# Design review: a minibinder for methylated-DNA--[protein]-cysteine S-methyltransferase

Target sequence: MTTSSEWVRGGRFGLRLDWRDGLVRHIGTAWAEDVREDAPLSAAAMELKAALLRYEARQAPDWPDLPFDFSGMSEFQKAAIEELRRIPPGTTRTYGQMAALLGRPKGAQAVGRAMGANPFPILYPCHRVVGSGGAMTGFSASGGIAMKKALLRLEGAEQGLLPGLE

Starting binder sequence: MTERELLEEIFKIMKKAEPYLDEQGNKLMGESDDELTPEQKEFEDFFHDVIQIKEAIAAKLRQ

Here is the predicted structure of the unmutated complex.
């Protein structure tokens, strides 16, 4: 059993690939100023860095097809995580809307648990799932709600009006 | 108290209660949501109803 980690650093954000036995088990996040980029980077990490820089430049990131490890997830969690990829940048869905799409219309709380357990933030864009009225709840990645807001603003979602207004 | 002021107070209470309900849901549901007991389903329905009422109040207060 082999584990390793590598950080890539963009202009605003950093991403960490957490490897286990040739699979990506987690993606870590941080603000770029808190990241020391590893050297040398694997080919996958170099591709991830290039995609991150495109994303920060508001271009199509073309996130690399990484060998994600989905083992240990329930059928519901797998479905919820996969549905995230259907949310275009610059748009959002509510937890209730996600629940309805997943065939469990009263399951907003269950969606919230699945988003909080998302091991692959940004690439599986749980930051695009918000509370009703744009409320900011739960973001499992480092940087918390502040990073969720920054990602949404970068993508052009809900300009000028921050999610989570009470 | 006006009706609006009453709705504002109810909304505040519901906002404060929601994290505790969410925490109880996390404990009751565990890590898997694929098959629910009758008790778990009842909680899911209740949590849904609470959120729906809170959202309706918020919408009315924005008018």
């Amino acid at each position: 059993m082999t584990t390793s980690s590598e950080w890539v650093r963009g202009g605003r954000f950093g991403l960490r690939l957490d490897w286990r036995d040739g699979l990506v088990r987690h993606i870590g996040t941080a603000w770029a100023e808190d990241v020391r980029e590893d050297a040398p980077l694997s080919a996958a990490a170099m591709e991830l860095k290039a995609a991150l820089l495109r994303y920060e430049a508001r271009q199509a990131p073309d996130w690399p097809d990484l060998p994600f490890d989905f083992s240990g997830m329930s059928e519901f969690q797998k479905a919820a995580i996969e549905e995230l990829r259907r949310i275009p940048p610059g748009t959002t869905r509510t937890y209730g809307q996600m629940a309805a799409l997943l065939g469990r219309p009263k399951g907003a709380q269950a969606v919230g648990r699945a988003m909080g357990a998302n091991p692959f933030p940004i690439l599986y864009p749980c930051h695009r799932v918000v509370g009703s009225g744009g409320a900011m709840t739960g973001f499992s990645a480092s940087g918390g709600i502040a990073m969720k807001k920054a990602l949404l603003r970068l993508e052009g979602a809900e300009q000028g009006l921050l999610p989570g207004l009470e | 108290m006006t009706e609006r002021e009453l709705l504002e107070e109810i909304f505040k209470i519901m906002k404060k209660a929601e994290p505790y309900l969410d925490e109880q849901g996390n404990k009751l549901m565990g890590e898997s949501d694929d098959e629910l007991t009758p008790e778990q389903k009842e909680f899911e329905d209740f949590f849904h109803d609470v959120i729906q009422i809170k959202e309706a109040i918020a919408a009315k207060l924005r008018q």

The target is a methylated-DNA--[protein]-cysteine S-methyltransferase from Desulfovibrionaceae. The site combines helical residues (Phe76, Tyr95 and much of Ala108 to Arg113) with loop residues, notably Arg104 to Lys106, Gly131 to Ala135 and a leucine-rich C-terminal tail. The binder has 63 residues, arranged as two helices joined by a loop.

Every structure and binding outcome here comes from computation, and nothing has been measured. Each mutant is built on the best design so far, called the reference, and compared with it. Edits always refer to the binder.

## p.Glu55Asn

The predicted affinity of the p.Glu55Asn mutant, set against the starting design, comes out behind. The edit shortens a helix 2 side chain and removes its charge. Neither design can be placed reliably on the target, so contacts cannot explain the result, and the start remains the reference.

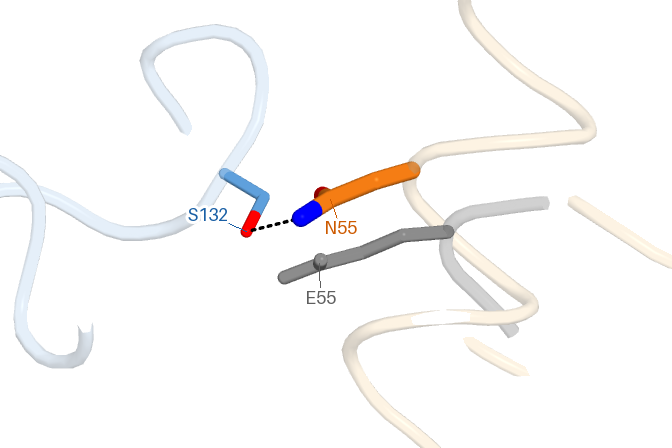
The p.Glu55Asn edit near target Ser132, with the old side chain in gray, the new one in orange and the target in blue. Here and below, any dashes link polar atoms that lie close in one sampled model; only those that persist from model to model count as bonds in the text.

## p.Ser32Pro

The p.Ser32Pro edit is predicted to render the binder more potent at binding the target. The complex now has a credible pose, in which Pro32 of the binder's loop rests against target Phe76 and makes a backbone hydrogen bond to target Arg104. A nonpolar side chain probably suits the aromatic ring better than a serine hydroxyl does. This mutant becomes the reference.

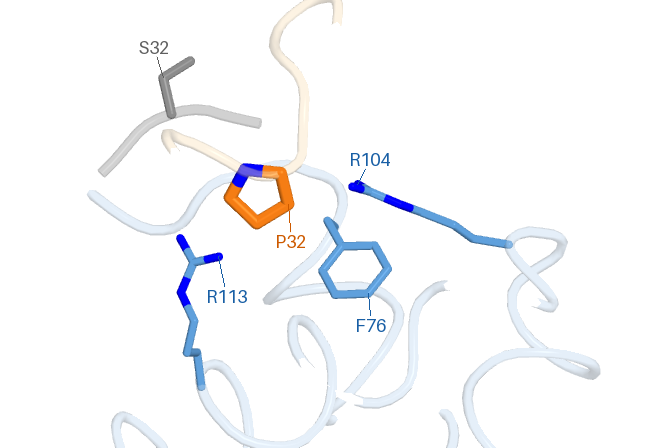
The p.Ser32Pro edit with target Phe76, Arg104 and Arg113.

## p.Glu8Ile/p.Asp22Phe

One would expect the p.Glu8Ile/p.Asp22Phe mutant to bind more tightly than the reference. Both edits lie in helix 1, where position 8 only grazes target Leu165 before and after. Position 22 keeps its backbone hydrogen bond to target Gln109 but trades a side-chain bond for packing against target Gln109 and Gly112. Glycine leaves room for a ring, making Phe22 a plausible contributor, though neither edit is tested alone. Both are carried forward.

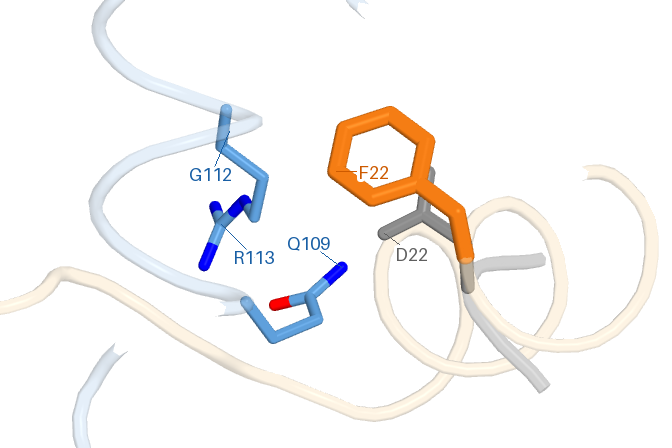
The p.Asp22Phe edit beside target Gln109, Gly112 and Arg113.

## p.Met29Phe/p.Ala58Leu

The modeled complex suggests that p.Met29Phe/p.Ala58Leu loosens binding. In the loop, Phe29 presses on target Gln109 and Arg113, which methionine only brushes, while helix 2 position 58 stays marginal. New contacts form elsewhere, but binder Phe11 loses its packing against target Ser132 and Leu162. The added bulk may disturb the fit of helix 1, though the two edits cannot be separated. Neither is kept.

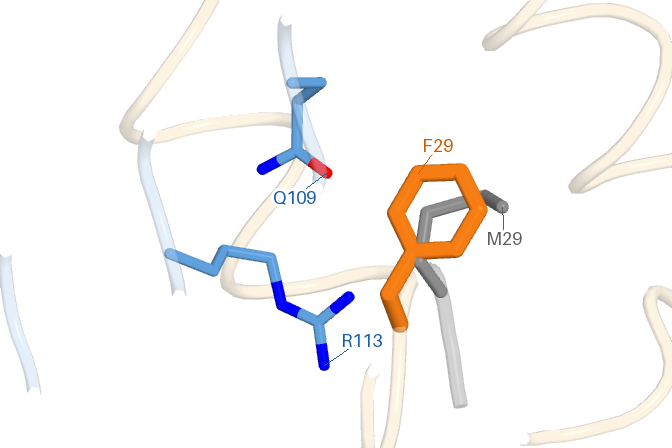
The p.Met29Phe edit next to target Gln109 and Arg113.

## p.Glu55Asn on the current reference

With p.Glu55Asn applied to the current reference, predicted affinity falls sharply. In helix 2, Glu55 hydrogen-bonds to target Thr94 and lies against target Ser132, whereas the mutant has no dependable pose. Glutamate's reach, perhaps together with its charge, appears to matter beside this target loop. Glu55 stays.

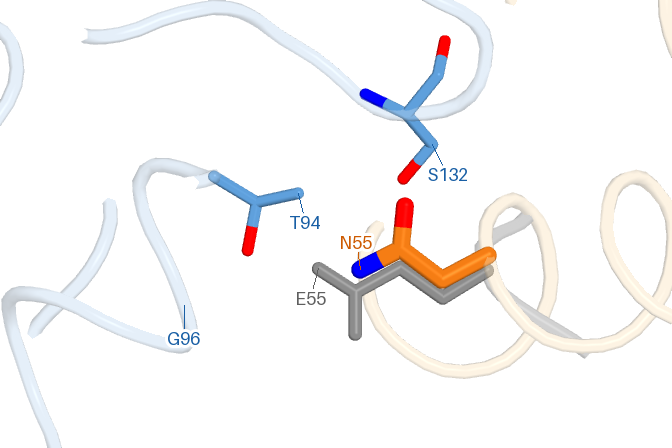
The p.Glu55Asn edit with target Thr94, Gly96 and Ser132.

## p.Phe47Gln

The p.Phe47Gln mutant is predicted to be a weaker binder than the reference. Phe47, in helix 2, covers target Ala108 and Gln109. Glutamine offers a hydrogen bond to Gln109 instead, and binder Phe22 loses contact with target Gly112. The polar bond seems a poor exchange for nonpolar packing on this helix, and the edit is dropped.

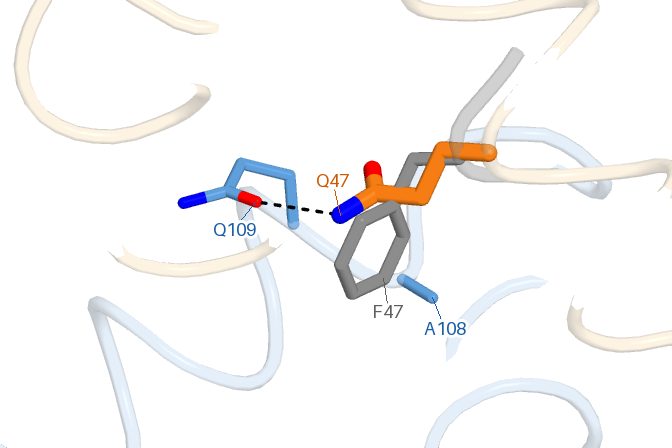
The p.Phe47Gln edit beside target Ala108 and Gln109.

## p.Phe11Lys/p.Glu18Asp

The computed affinity of p.Phe11Lys/p.Glu18Asp comes out far behind that of the reference. In helix 1, Phe11 nestles against target Ser132, Leu162 and Leu165, while Glu18 only skims target Gly131, Ala135 and Thr137. The mutant cannot be placed with confidence. A charge among the leucines is a likely cost, but shortening residue 18 may also contribute. Both edits are discarded.

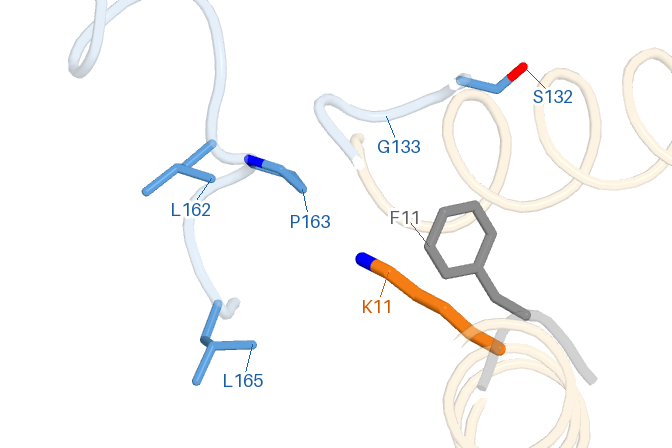
The p.Phe11Lys edit with target Ser132, Gly133, Leu162 and Leu165.

## p.Pro32Met

The p.Pro32Met edit is predicted to leave the binder about equally potent at binding. Methionine preserves the loop's contacts with target Phe76 and Arg104 and also reaches target Gln77, Arg113 and Ala114. Binder Asp33 gains contacts, while binder Glu55 loses its bond to target Thr94. The tie suggests that nonpolar contact with Phe76 matters more than proline's rigidity. The reference keeps Pro32.

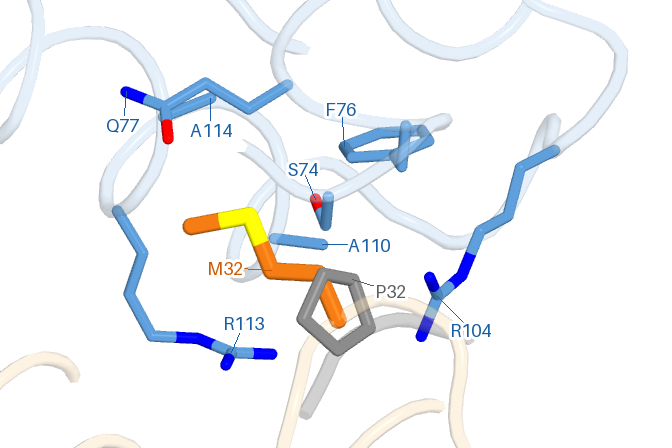
The p.Pro32Met edit among target Phe76, Gln77, Arg104, Arg113 and Ala114.

## p.Asn26Ile/p.Phe43Leu

One would expect p.Asn26Ile/p.Phe43Leu to bind much more weakly than the reference. In helix 1, Ile26 replaces asparagine's hydrogen bond to target Gln109 with packing, while helix 2 position 43 remains only lightly in touch with that glutamine. Despite gains elsewhere, binder Phe11, Phe47 and His48 lose contacts with target Ser132, Ala108 and Pro105, respectively. Losing the asparagine's bond may unsettle the interface, but the change at 43 could matter too. Neither edit is retained.

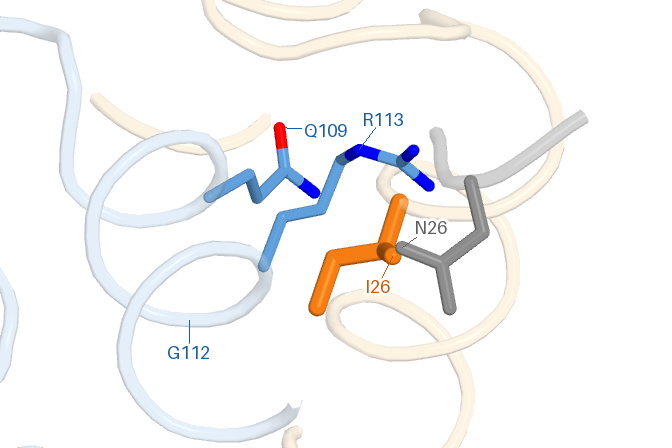
The p.Asn26Ile edit near target Gln109, Gly112 and Arg113.

## p.Ile51His

The modeled complex suggests that p.Ile51His loosens binding. Ile51, in helix 2, sits just within reach of target Ala108 and Ser132, and histidine packs more closely on Ala108. The contacts do not explain the loss, although partly burying a polar ring may be costly. Ile51 stays.

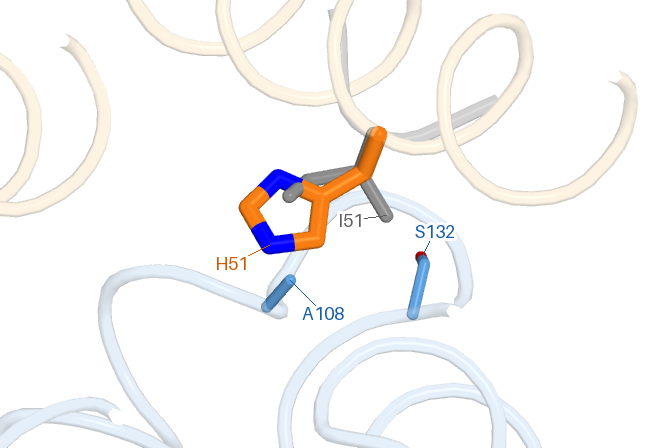
The p.Ile51His edit with target Ala108 and Ser132.

## p.Phe47Arg/p.Ala58Leu

When p.Phe47Arg/p.Ala58Leu modifies helix 2, predicted affinity drops steeply. In the reference, Phe47 lies on target Ala108 and Gln109, and Ala58 is at the fringe of target Gly133 and Leu162. The mutant has no reliable pose. A charged residue 47 plausibly suits this patch poorly, as polar glutamine does, but Leu58 also appears in an earlier unfavorable pair and may share the blame. Both edits are left behind.

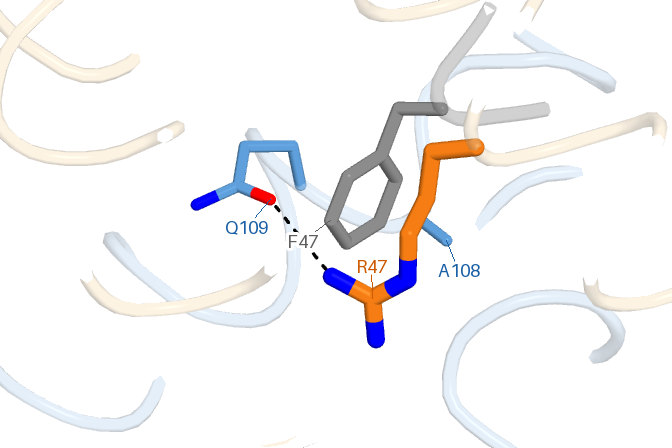
The p.Phe47Arg edit next to target Ala108 and Gln109.

## p.Lys54Thr

The p.Lys54Thr mutant is predicted to be a stronger binder than the reference. Either side chain packs from helix 2 against target Ser132, but with threonine, binder Glu18 gains hydrogen bonds to that serine's backbone and side chain. Binder Phe11 moves from target Ser132 to Gly133, while binder Phe47 and Glu55 let go of target Ala108 and Thr94, respectively. The smaller residue may let the target loop settle against helix 1. This mutant becomes the reference.

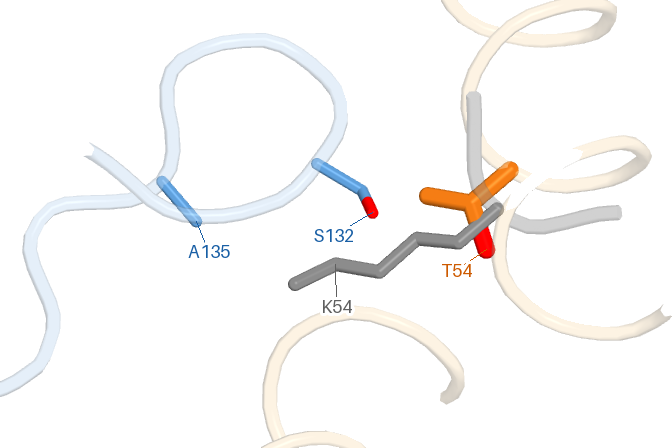
The p.Lys54Thr edit beside target Ser132 and Ala135.

## p.Glu44Trp/p.Arg62Phe

Set against the reference, the predicted affinity of p.Glu44Trp/p.Arg62Phe comes out behind. In helix 2, Glu44 leans on target Lys106, and Arg62 on target Leu161 and Leu162. The mutant adopts another pose, with Trp44 on target Arg113 and the Phe62 backbone hydrogen-bonded to target Trp7. The charged originals may help set the binder's orientation, though their separate roles are unresolved. Both originals stay.

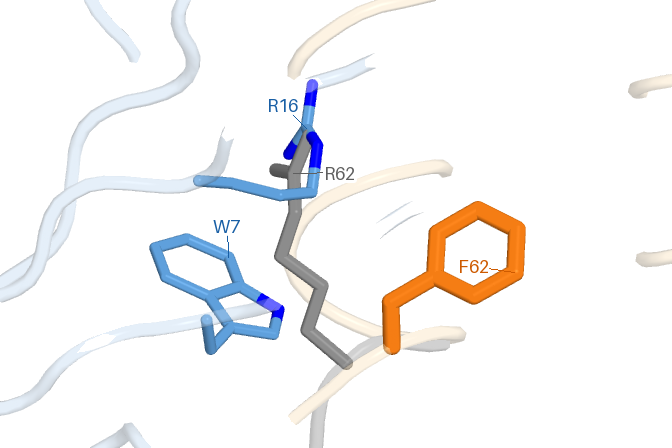
The p.Arg62Phe edit with target Trp7 and Arg16.

## p.Glu55Tyr

The p.Glu55Tyr edit is expected to render the binder far less potent at binding. Glu55 now packs against target Ser132 and hydrogen-bonds to the backbone of target Gly133. With tyrosine the binder sits differently, and residue 55 meets target Thr29, Ala30, Trp31 and Gly143. The bulky ring probably cannot reproduce glutamate's fit against the loop, and the edit is dropped.

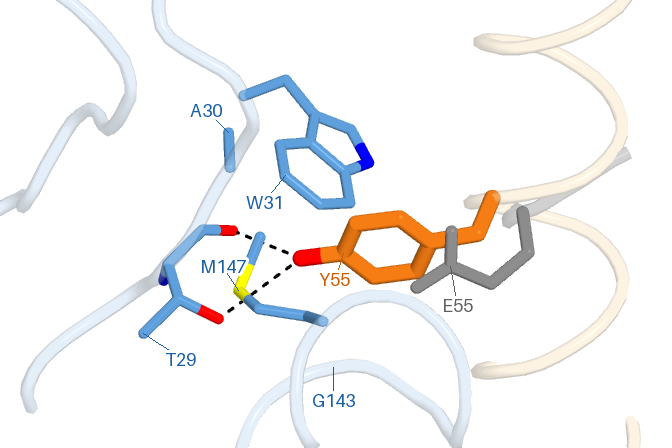
The p.Glu55Tyr edit among target Thr29, Ala30, Trp31 and Gly143.

## p.His48Tyr

One would expect the p.His48Tyr mutant to bind more tightly than the reference. In helix 2, histidine hydrogen-bonds to the backbone of target Pro105 and touches target Lys106, whereas tyrosine packs against both. Its larger ring may cover the proline and the lysine's carbon chain well enough to outweigh losing that bond, along with the backbone bonds from binder Gly25 to target Gln109 and Arg113. The edit is carried forward.

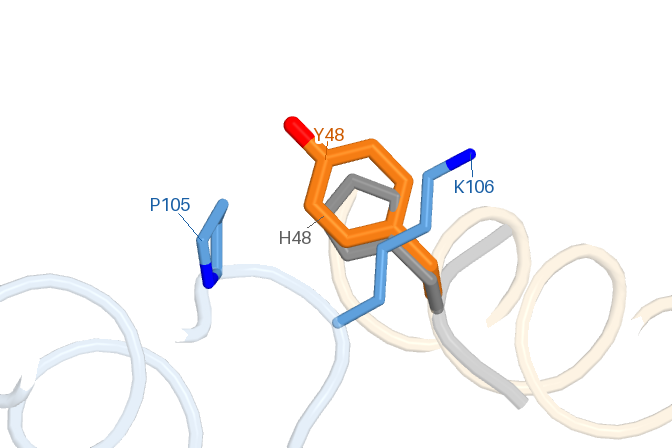
The p.His48Tyr edit beside target Pro105 and Lys106.

## p.Asn26Gly/p.Glu55Asp

The modeled complex suggests that p.Asn26Gly/p.Glu55Asp greatly loosens binding. The binder shifts, and position 26 exchanges hydrogen bonds with target Gln109 and Arg113 for faint contact with target Gln77 and Ala117. Position 55 bonds to the target backbone at Gly144 instead of Gly133. Glycine removes an amide and may destabilize helix 1, while aspartate keeps the charge with less reach. Either could be responsible, and neither is kept.

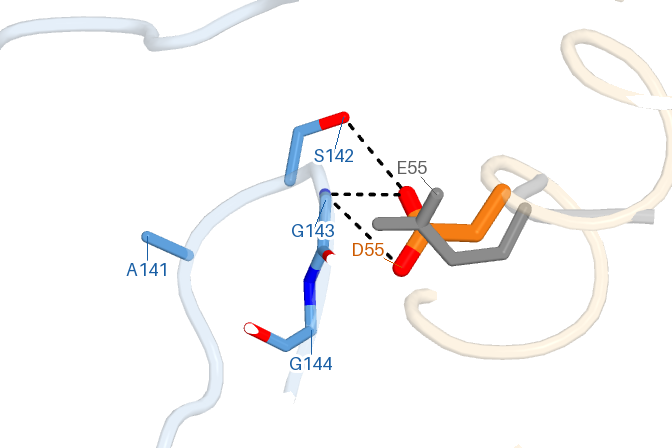
The p.Glu55Asp edit with target Ala141, Ser142, Gly143 and Gly144.

## p.Lys15Leu

With p.Lys15Leu in helix 1, predicted affinity holds roughly steady. Lys15 lies along target Ala135 and Leu165 and hydrogen-bonds to the target backbone at Leu165 and Glu166. Leucine contacts target Leu161 instead, and binder Leu61 picks up target Leu162. Nonpolar packing may compensate, or bonds to a chain end may be worth little. The reference keeps Lys15.

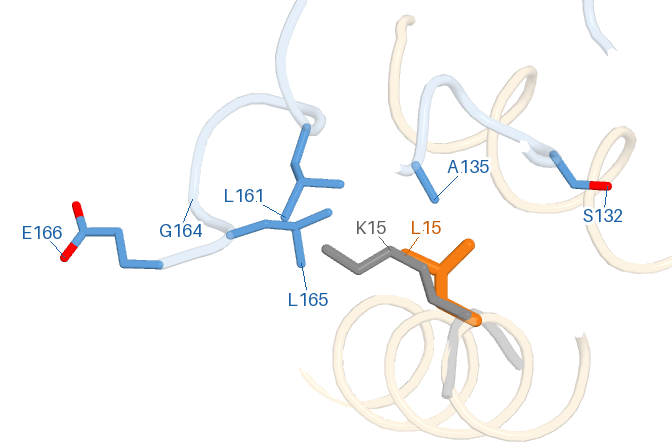
The p.Lys15Leu edit near target Ala135, Leu161, Leu165 and Glu166.

## p.Asp33Glu

The p.Asp33Glu mutant is predicted to be a far weaker binder than the reference. Asp33, in the binder's loop, forms a salt bridge with target Arg104, and no trustworthy pose emerges with glutamate. Because the charge is unchanged, the loss points to geometry: an extra methylene may misalign the bridge or alter the loop's shape. Asp33 stays.

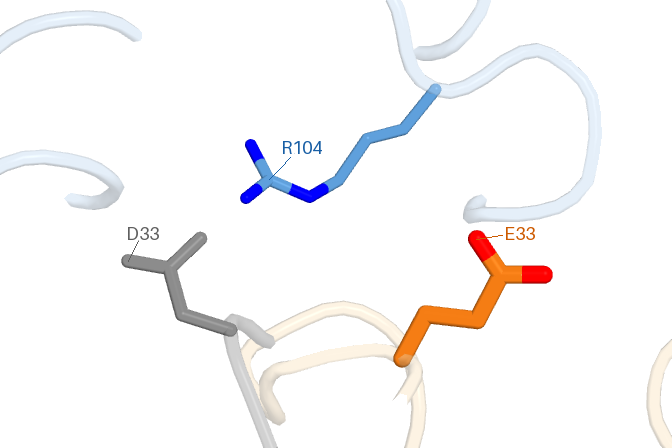
The p.Asp33Glu edit next to target Arg104.

## p.Phe11Thr

The computed affinity of p.Phe11Thr comes out far behind that of the reference. Phe11 packs against target Gly133, Leu161 and Leu165, whereas Thr11 finds no lasting contact and the binder takes a different pose. A small polar side chain presumably cannot span the space between the target's loop and tail. The edit is not kept.

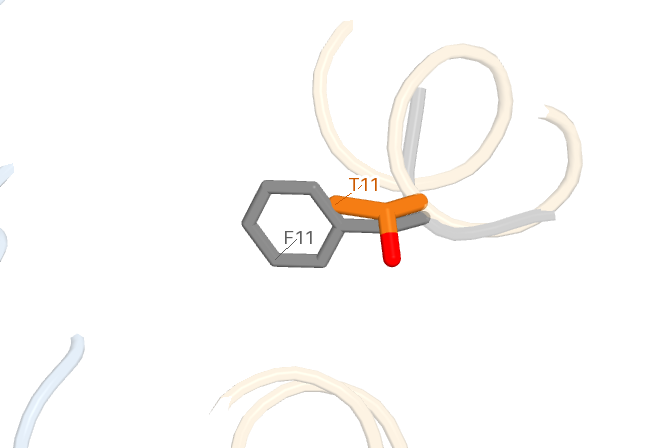
The p.Phe11Thr edit, with no target residues drawn.

## The final design and what the target wants

The best design overall is p.Glu8Ile/p.Asp22Phe/p.Ser32Pro/p.His48Tyr/p.Lys54Thr. It is predicted to bind far better than the start, and its interface is modeled with confidence.

Final binder sequence: MTERELLIEIFKIMKKAEPYLFEQGNKLMGEPDDELTPEQKEFEDFFYDVIQITEAIAAKLRQ

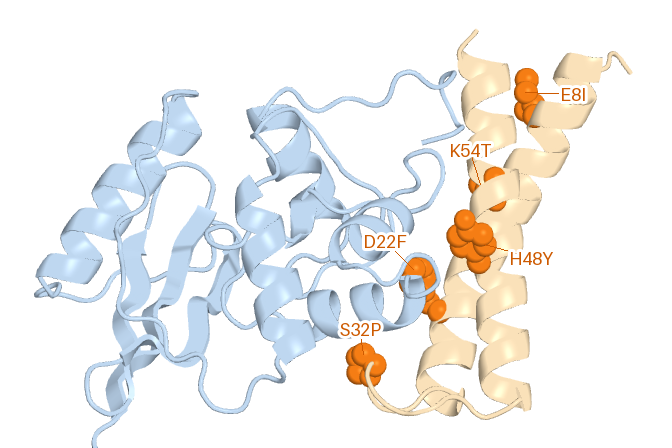
The whole final complex, with the target in pale blue, the binder in pale orange and side chains that differ from the start as orange spheres.

The predictions favor aromatic binder residues on the target's nonpolar surfaces: Phe11 against the tail leucines, Phe47 against Gln109, and Tyr48 over Pro105 and Lys106. Binder Phe22 fits the same pattern, covering target Tyr95, Ala108, Gln109 and Gly112, although its benefit is seen only together with Ile8.

In the binder's loop, they favor a nonpolar residue 32, either proline or methionine, against target Phe76, followed by Asp33 paired with target Arg104. Around target Ser132 and Gly133, they favor a compact Thr54 and a full-length Glu55, with binder Glu18 supplying further hydrogen bonds. Binder Asn26, bonded to target Gln109, looks worth preserving, though the evidence comes only from paired edits. Binder position 15 accepts lysine or leucine.

The predictions argue against polar or charged replacements at binder positions 11 and 47, histidine at 51, and asparagine or tyrosine at 55. Even a swap that preserves charge can be costly, as at position 33. Extra bulk at 29, 44, 58 and 62 brings no gain in the pairs tried, and added contacts alone do not reliably improve predicted binding.